Nanobody variants against a bacterial YdhG-like domain-containing protein

The starting design was a nanobody modelled against strands and loops of a bacterial YdhG-like domain-containing protein. Every structure and effect described here was computed, not measured.

Target: MGTRDPRFDVYIGKSAEFAQPILAHIREVVHAACPDVEETIKWGFPNFSYSGGILCSMASFKAHCSFGFWLAREVLGDDMSDEAMGQFGRVSSIKELPSKAVLTRYIKKAMKLNEAGVKASRPAAQAGAKRAALVVPPELAKALARQPAVKKQFDAMSPSHRREYCEWIADAKKPETRERRLLKAIEQIAEGKSQNWKYETRSS

Starting nanobody: QLQLVESGGGLVQAGGSMRLSCAASRNFRVYVMGWHRQAPGKQRELVAKIIYGATDYADSVKGRFTISRDNTKNTVYLQMNSLKVEDTAVYYCAALDLRVDRDYWGQGTQVTVSS

Predicted starting complex, target first:
């Protein structure tokens, strides 16, 4: 038996006027697709739980809503961002969401994953994650050696940011693509940017 | 495991400004990032959060506080303006991992606003 939490009603009522029908629509689609869903509030925004795990979440802001699945890749496919709640972009009207039928299919898929016990991988144990695993592409290592200031910027980056650049360059299948990624990487490193800087938060 | 370290706290006069920083041990794009605070004798409260580039604030700090992030430095900031004595608290950087429903917390930094 699904649950309705009065704090969702408060949250929706406090939301901007444009957002209220969007959040109400999402809520009803989720309950229709997942009758046993439980409503929870975490960090002041709505979450939907099913079968011992988070199913999906929604939030509203000044000019848009966000909605997303915690297993986005598995539910939505490989091309979706893994950034929290960014999977459908900035939603300012119901039209910007997939149809009810499509959302129902996504919710049902997420329900099956939760029932099967699929969980996001926990981060690697602290001792095993340090520096030893990073492989710097030879082209990048050579380019950094020629530009000491850029090398300082690269070496000052977090291990994960360095890995993102290294993997991005290494994953290029064609030499021309690899060269373009290398040149772009050097430019962005010199500017202090991570490989994924476009998907990162900016203050408004 | 994700580690969060706050800095920038201290003593400030009422009406003043202060900027808190939170350094993360790795990229944090998969987390909801936020600041909480705990005043003496009070429950810890969420002050600000940032989700996919959008920000949200507790009513008590709206218009005075700004959360932001700098992904080149793996750092989240809290700019605090027009500070009041009531803002005196230990401020905690936090990350919510919705994938496993888990919070990560910093050690906290003391902010004291004097009249």

Numbering is sequential along each chain, not by an antibody scheme. Binder V32, H36, L46, A94 and L96 surrounded target W43, whose backbone took a hydrogen bond from binder K49. In CDR2, I51 lay against target F45, F61 and M85. Salt bridges joined R29 in CDR1 to target D82, and D101 in CDR3 to target K42. Each step mutated the template, meaning the best design so far, and was compared with it.

1. N27L + R99L + Y104I was predicted to bind far worse. Binder R99 had rested on target W70 and A120, while the other two were peripheral. That makes R99L a suspect, but the variant could not be placed reliably, and no mutation was isolated.

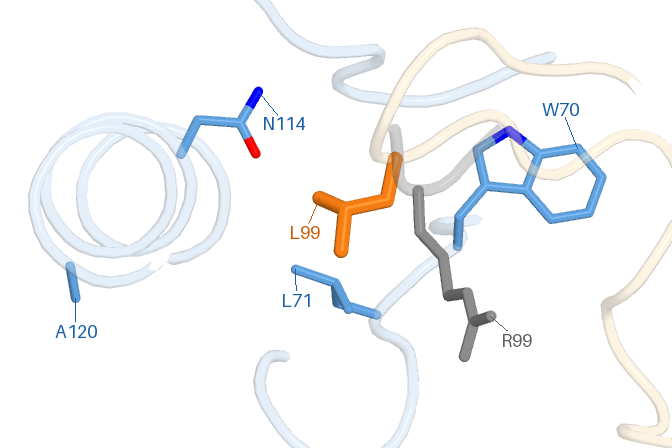
R99L is shown with the old side chain gray, the new one orange, and target W70, L71, N114 and A120 blue. Dashes in these pictures mark polar contacts in a single prediction; only those that persist from model to model count as bonds in the text.

2. A54G + D101N was predicted to improve binding and became the template. Glycine gave up the methyl group that had met target F61, and neutral asparagine replaced the salt bridge to target K42 with a hydrogen bond. The pose shifted, and binder R99 left target A120. These contacts do not explain the gain, and neither mutation can take sole credit.

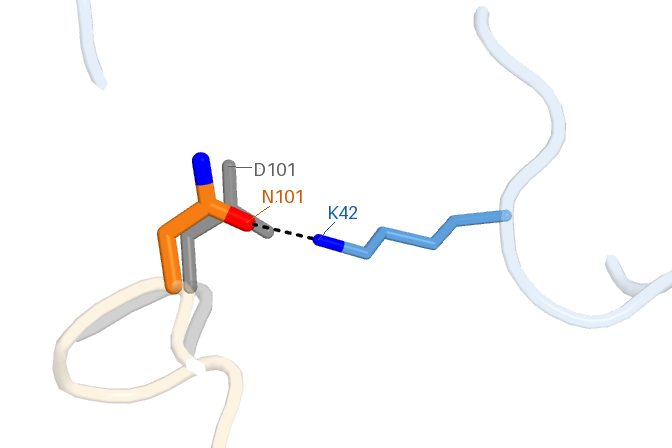
D101N is shown beside target K42, with the old binder laid onto the new pose.

3. G53T scored above the template and was carried forward. This CDR2 glycine had only grazed the target, whereas threonine made a backbone hydrogen bond with target H64, hydrogen-bonded to S66 and leaned on R90. A small hydroxyl-bearing side chain plausibly suited this polar patch. The binder also moved, its R99 regaining target A120 while its I51 and Y52 lost target F45 and G89, respectively.

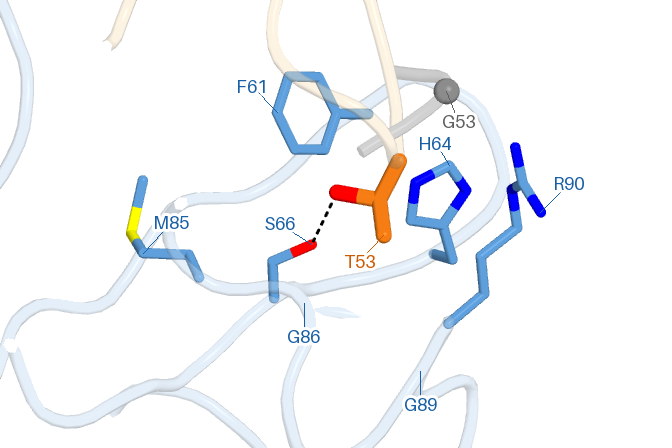
G53T is shown among target residues including H64, S66 and R90.

4. A94V + D103W was computed to be strongly unfavorable, and no dependable pose emerged. Binder A94 had sat against target W43, and D103 had formed a salt bridge with target K42. Valine may have crowded W43, while tryptophan removed a charge suited to the lysine; either could account for the loss.

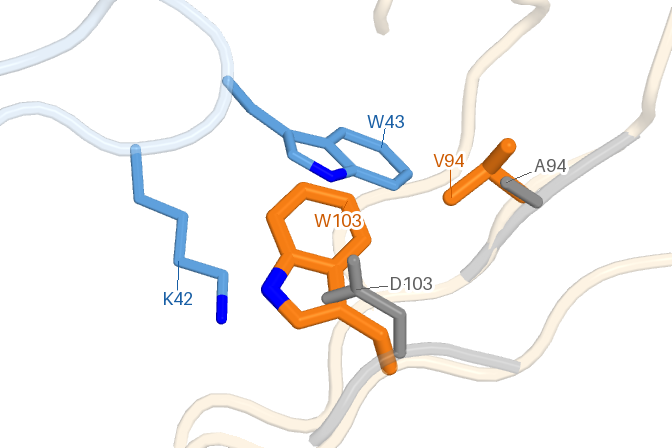
D103W and A94V are shown with target K42 and W43, the variant overlaid on the template's pose.

5. R29Q alone was predicted to impair binding severely. The arginine had lain along target D82 and E83, its backbone hydrogen-bonded to that of target A84. Glutamine could in principle keep the backbone bond, yet the variant had no convincing placement, suggesting that this acidic loop favored arginine's charge or reach.

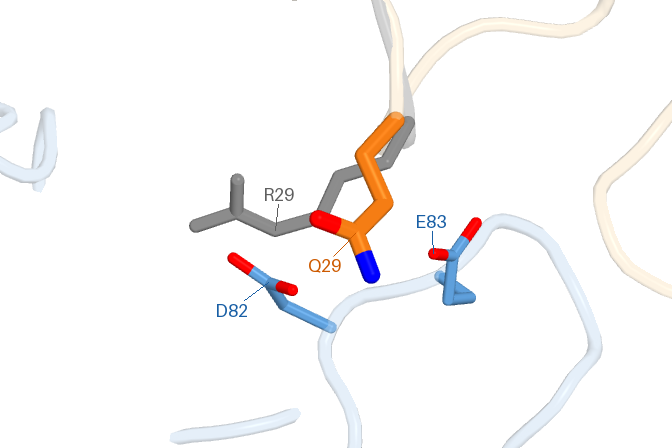
R29Q is shown near target D82 and E83, using the template's pose.

6. V30R + A94V + R99F scored far below the template. Binder V30 had contacted target D82, A94 had met target W43, and R99 had spanned target W70 and A120. An arginine near D82 might look attractive, but without a reliable pose or separate variants, its effect remained unknown.

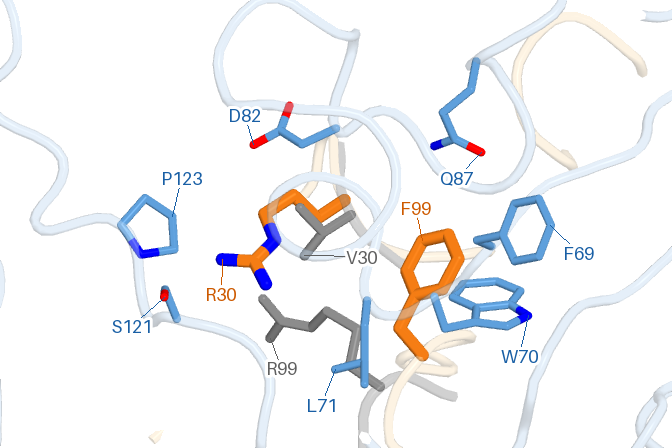
R99F and V30R are overlaid on the template's pose, with target residues including W70, L71 and D82.

7. G34Y + K49N + R99W was predicted to bind much worse and could not be positioned with confidence. Binder G34 had sat at the edge of target W43, while K49 had bonded to the W43 backbone and lain against target F45. Crowding by tyrosine, asparagine's shorter reach, or a bulky ring beside target W70 could each have contributed.

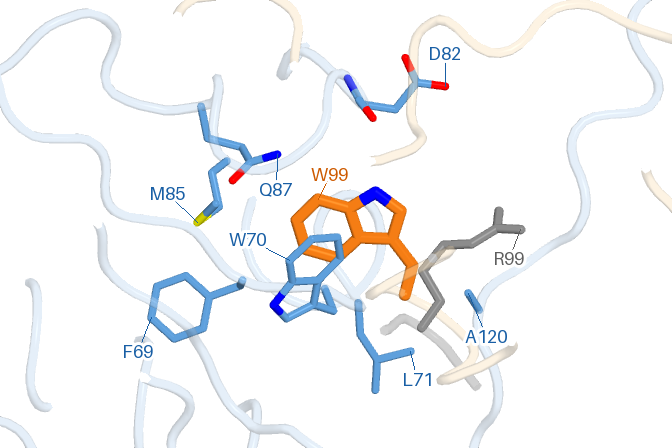
R99W is overlaid on the template's pose, with target residues including W70, M85 and A120.

8. R99F + N101D was computed to be highly unfavorable. Phenylalanine kept target W70 and exchanged A120 for L71 and R122, while aspartate restored the salt bridge to target K42 and touched target I54. The pose shifted, and binder L98 lost target W70. Plausible new contacts thus did not guarantee a better interface overall.

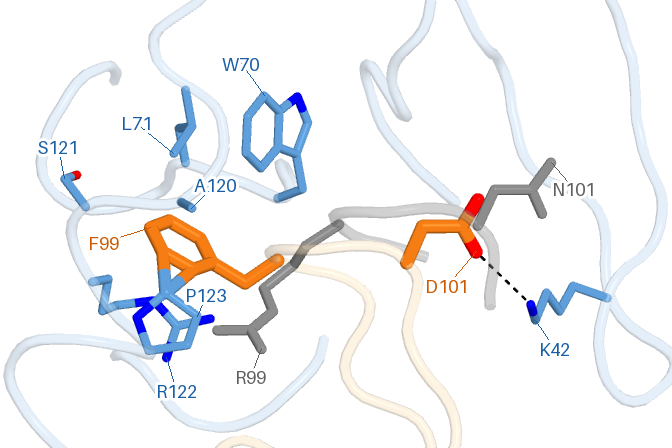
R99F and N101D are shown with target residues including K42, W70, L71 and R122.

9. L98P was predicted to impair binding greatly. This CDR3 leucine had reached target F45, I54 and W70, and proline kept only the latter two. Losing F45 may have mattered, as may proline's restriction of the loop backbone.

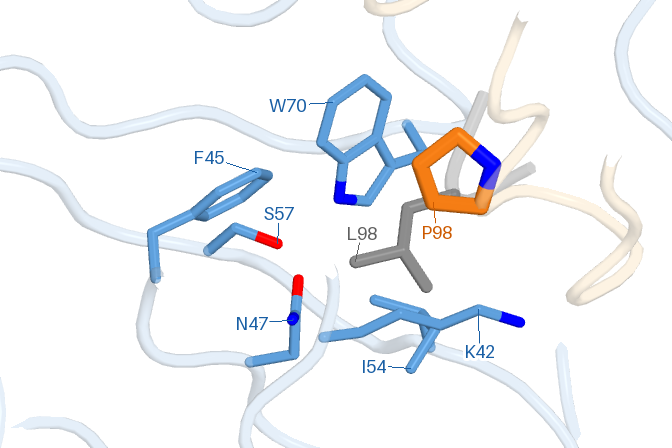
L98P is shown with target residues including F45, I54 and W70.

10. A95M scored far below the template, leaving no trustworthy pose. The CDR3 alanine had only brushed target W43, but it lay between binder A94 and L96, which both contacted that residue. A longer side chain may have disturbed their arrangement.

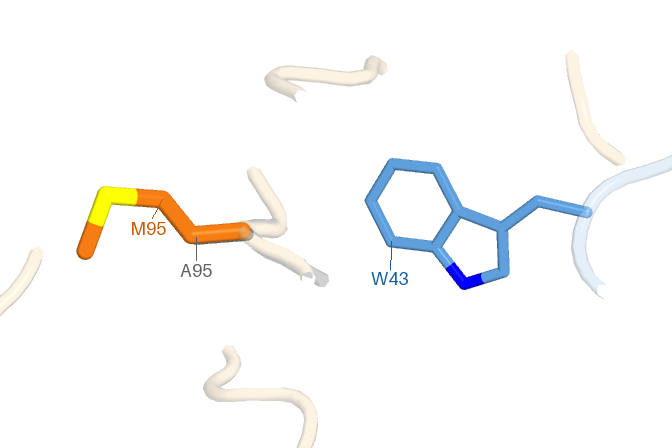
A95M is shown near target W43, using the template's pose.

11. T55V + L98F was predicted to bind far worse. Binder position 55 stayed marginal to target F61. Phenylalanine at 98 kept target W70 but traded F45 and I54 for M85. Target F45 also lost binder L96, though it gained I51, so the rigid ring may have loosened CDR3's fit there.

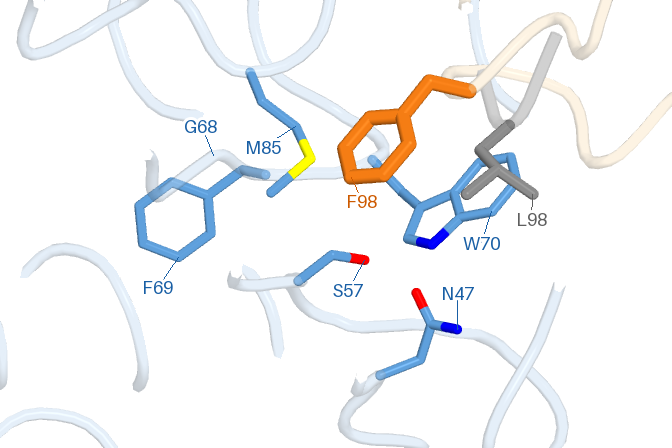
L98F is shown with target residues including W70 and M85, the old binder laid onto the new pose.

12. Y31I + Y52F + L98M was computed to be very unfavorable. Binder position 31 lost its faint contact with target A84, residue 52 moved from target E83 to S57, S66 and G68, and methionine held target I54 and W70 but not F45. In the shifted pose, target F45 again exchanged binder L96 for I51. Added contacts from binder K49 and T53 evidently did not compensate.

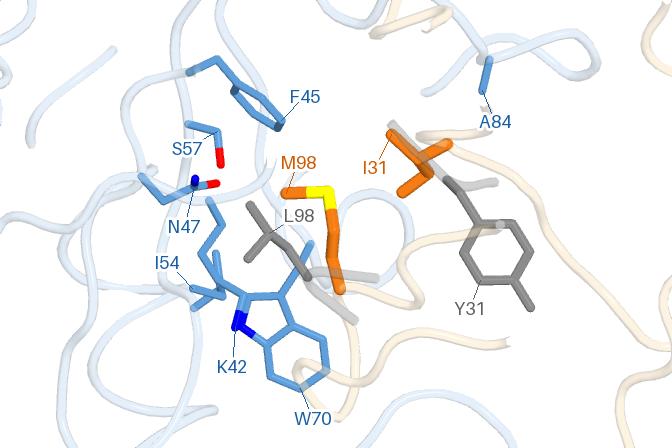
L98M and Y31I are shown with target residues including F45, I54, W70 and A84.

13. G34W was predicted to impair binding sharply, and the complex had no reliable arrangement. Glycine had made only glancing contact with target W43, but its lack of a side chain probably left room for that ring among the surrounding binder residues.

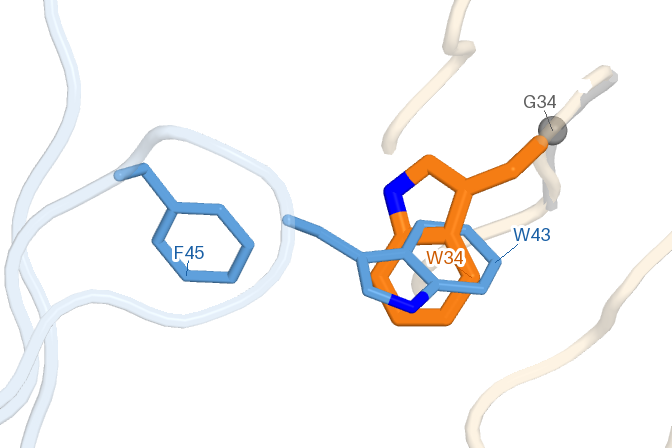
G34W is shown with target W43 and F45, overlaid on the template's pose.

14. G34L also scored far below the template, with no credible pose. Leucine is smaller than tryptophan and not aromatic, so the two results together suggested that added bulk beside target W43 was the problem.

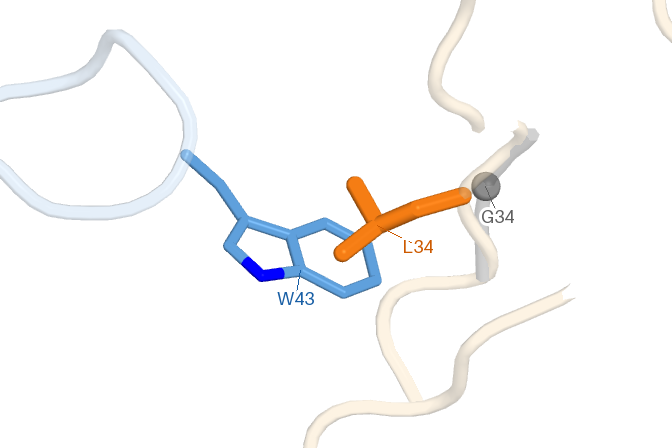
G34L is shown beside target W43, using the template's pose.

15. Y52F + T53G + L98M was predicted to bind better and became the template. Glycine surrendered threonine's hydrogen bonds, and in the shifted pose F52 spread from target E83 across M85, G86, G89 and R90, a loop whose glycines can let a ring approach closely. Flexible M98 met target N47, I54 and W70, while binder K49 and I51 gained packing against target W43 and F45, respectively. Step 12 had shared Y52F and L98M, so the different outcome pointed to keeping Y31, restoring G53, or both.

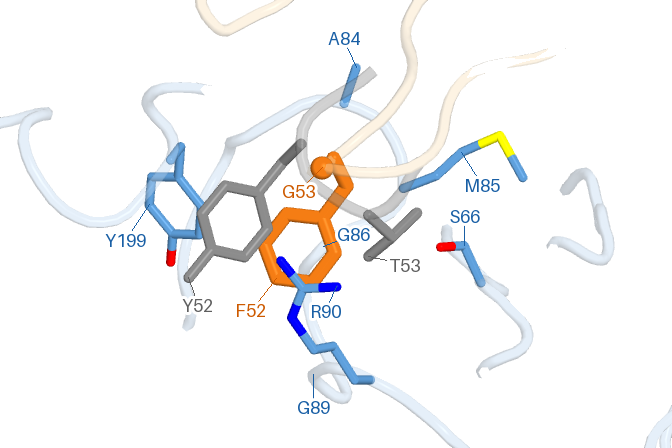
Y52F and T53G are shown with target residues including M85, G86, G89 and R90, the old binder laid onto the new pose.

16. G54F was computed to be strongly unfavorable. Where glycine had skimmed target F61 and H64, phenylalanine pressed against both, plus S66 and R90. However, the binder shifted, and its R29 lost the salt bridge to target D82, the contact with E83 and the backbone bond to A84. The extra CDR2 packing apparently came at the expense of CDR1.

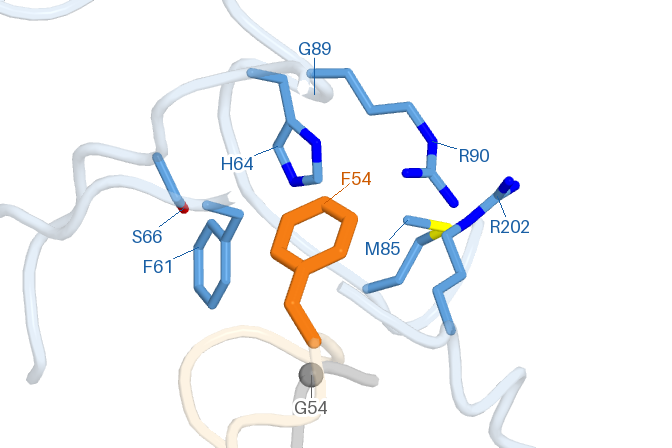
G54F is shown with target residues including F61, H64, S66 and R90.

The best design came from step 15 and was predicted to bind far better than the start. It carried Y52F + A54G + L98M + D101N, with position 53 back to glycine, and its interface was modelled with confidence.

Final nanobody: QLQLVESGGGLVQAGGSMRLSCAASRNFRVYVMGWHRQAPGKQRELVAKIIFGGTDYADSVKGRFTISRDNTKNTVYLQMNSLKVEDTAVYYCAALDMRVNRDYWGQGTQVTVSS

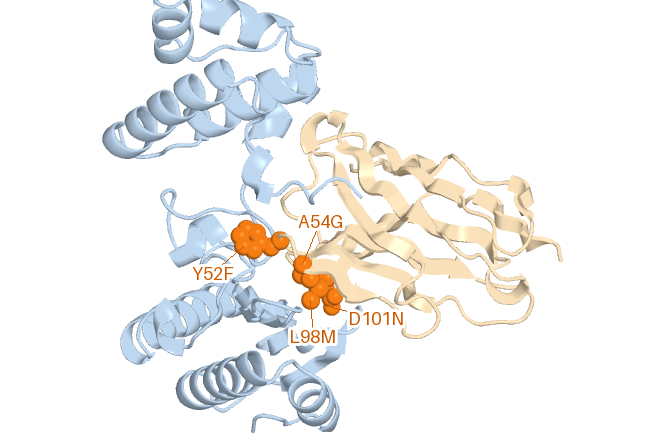
The final complex is shown with the target pale blue, the binder pale orange and side chains that differ from the start as orange spheres.

Overall, the predictions favored a largely hydrophobic enclosure for target W43 and F45, built from binder V32, H36, L46, I51, A94 and L96, with K49 bonding to the target backbone. Nearby, they favored keeping binder positions 34 and 95 small. Arginine at 29 suited the acidic target D82 and E83, while neutral N101 and acidic D103 together engaged target K42.

In CDR2, the preferred combination was phenylalanine at 52 followed by two glycines, although threonine at 53 had helped in an earlier background. In CDR3, it was a flexible hydrophobic residue at 98 and arginine at 99, both against target W70; every replacement of R99 fared badly, but always alongside other mutations. The predictions argued against bulk at binder positions 34, 54 and 95, proline at 98, and new local contacts that pull R29 away from its acidic partners.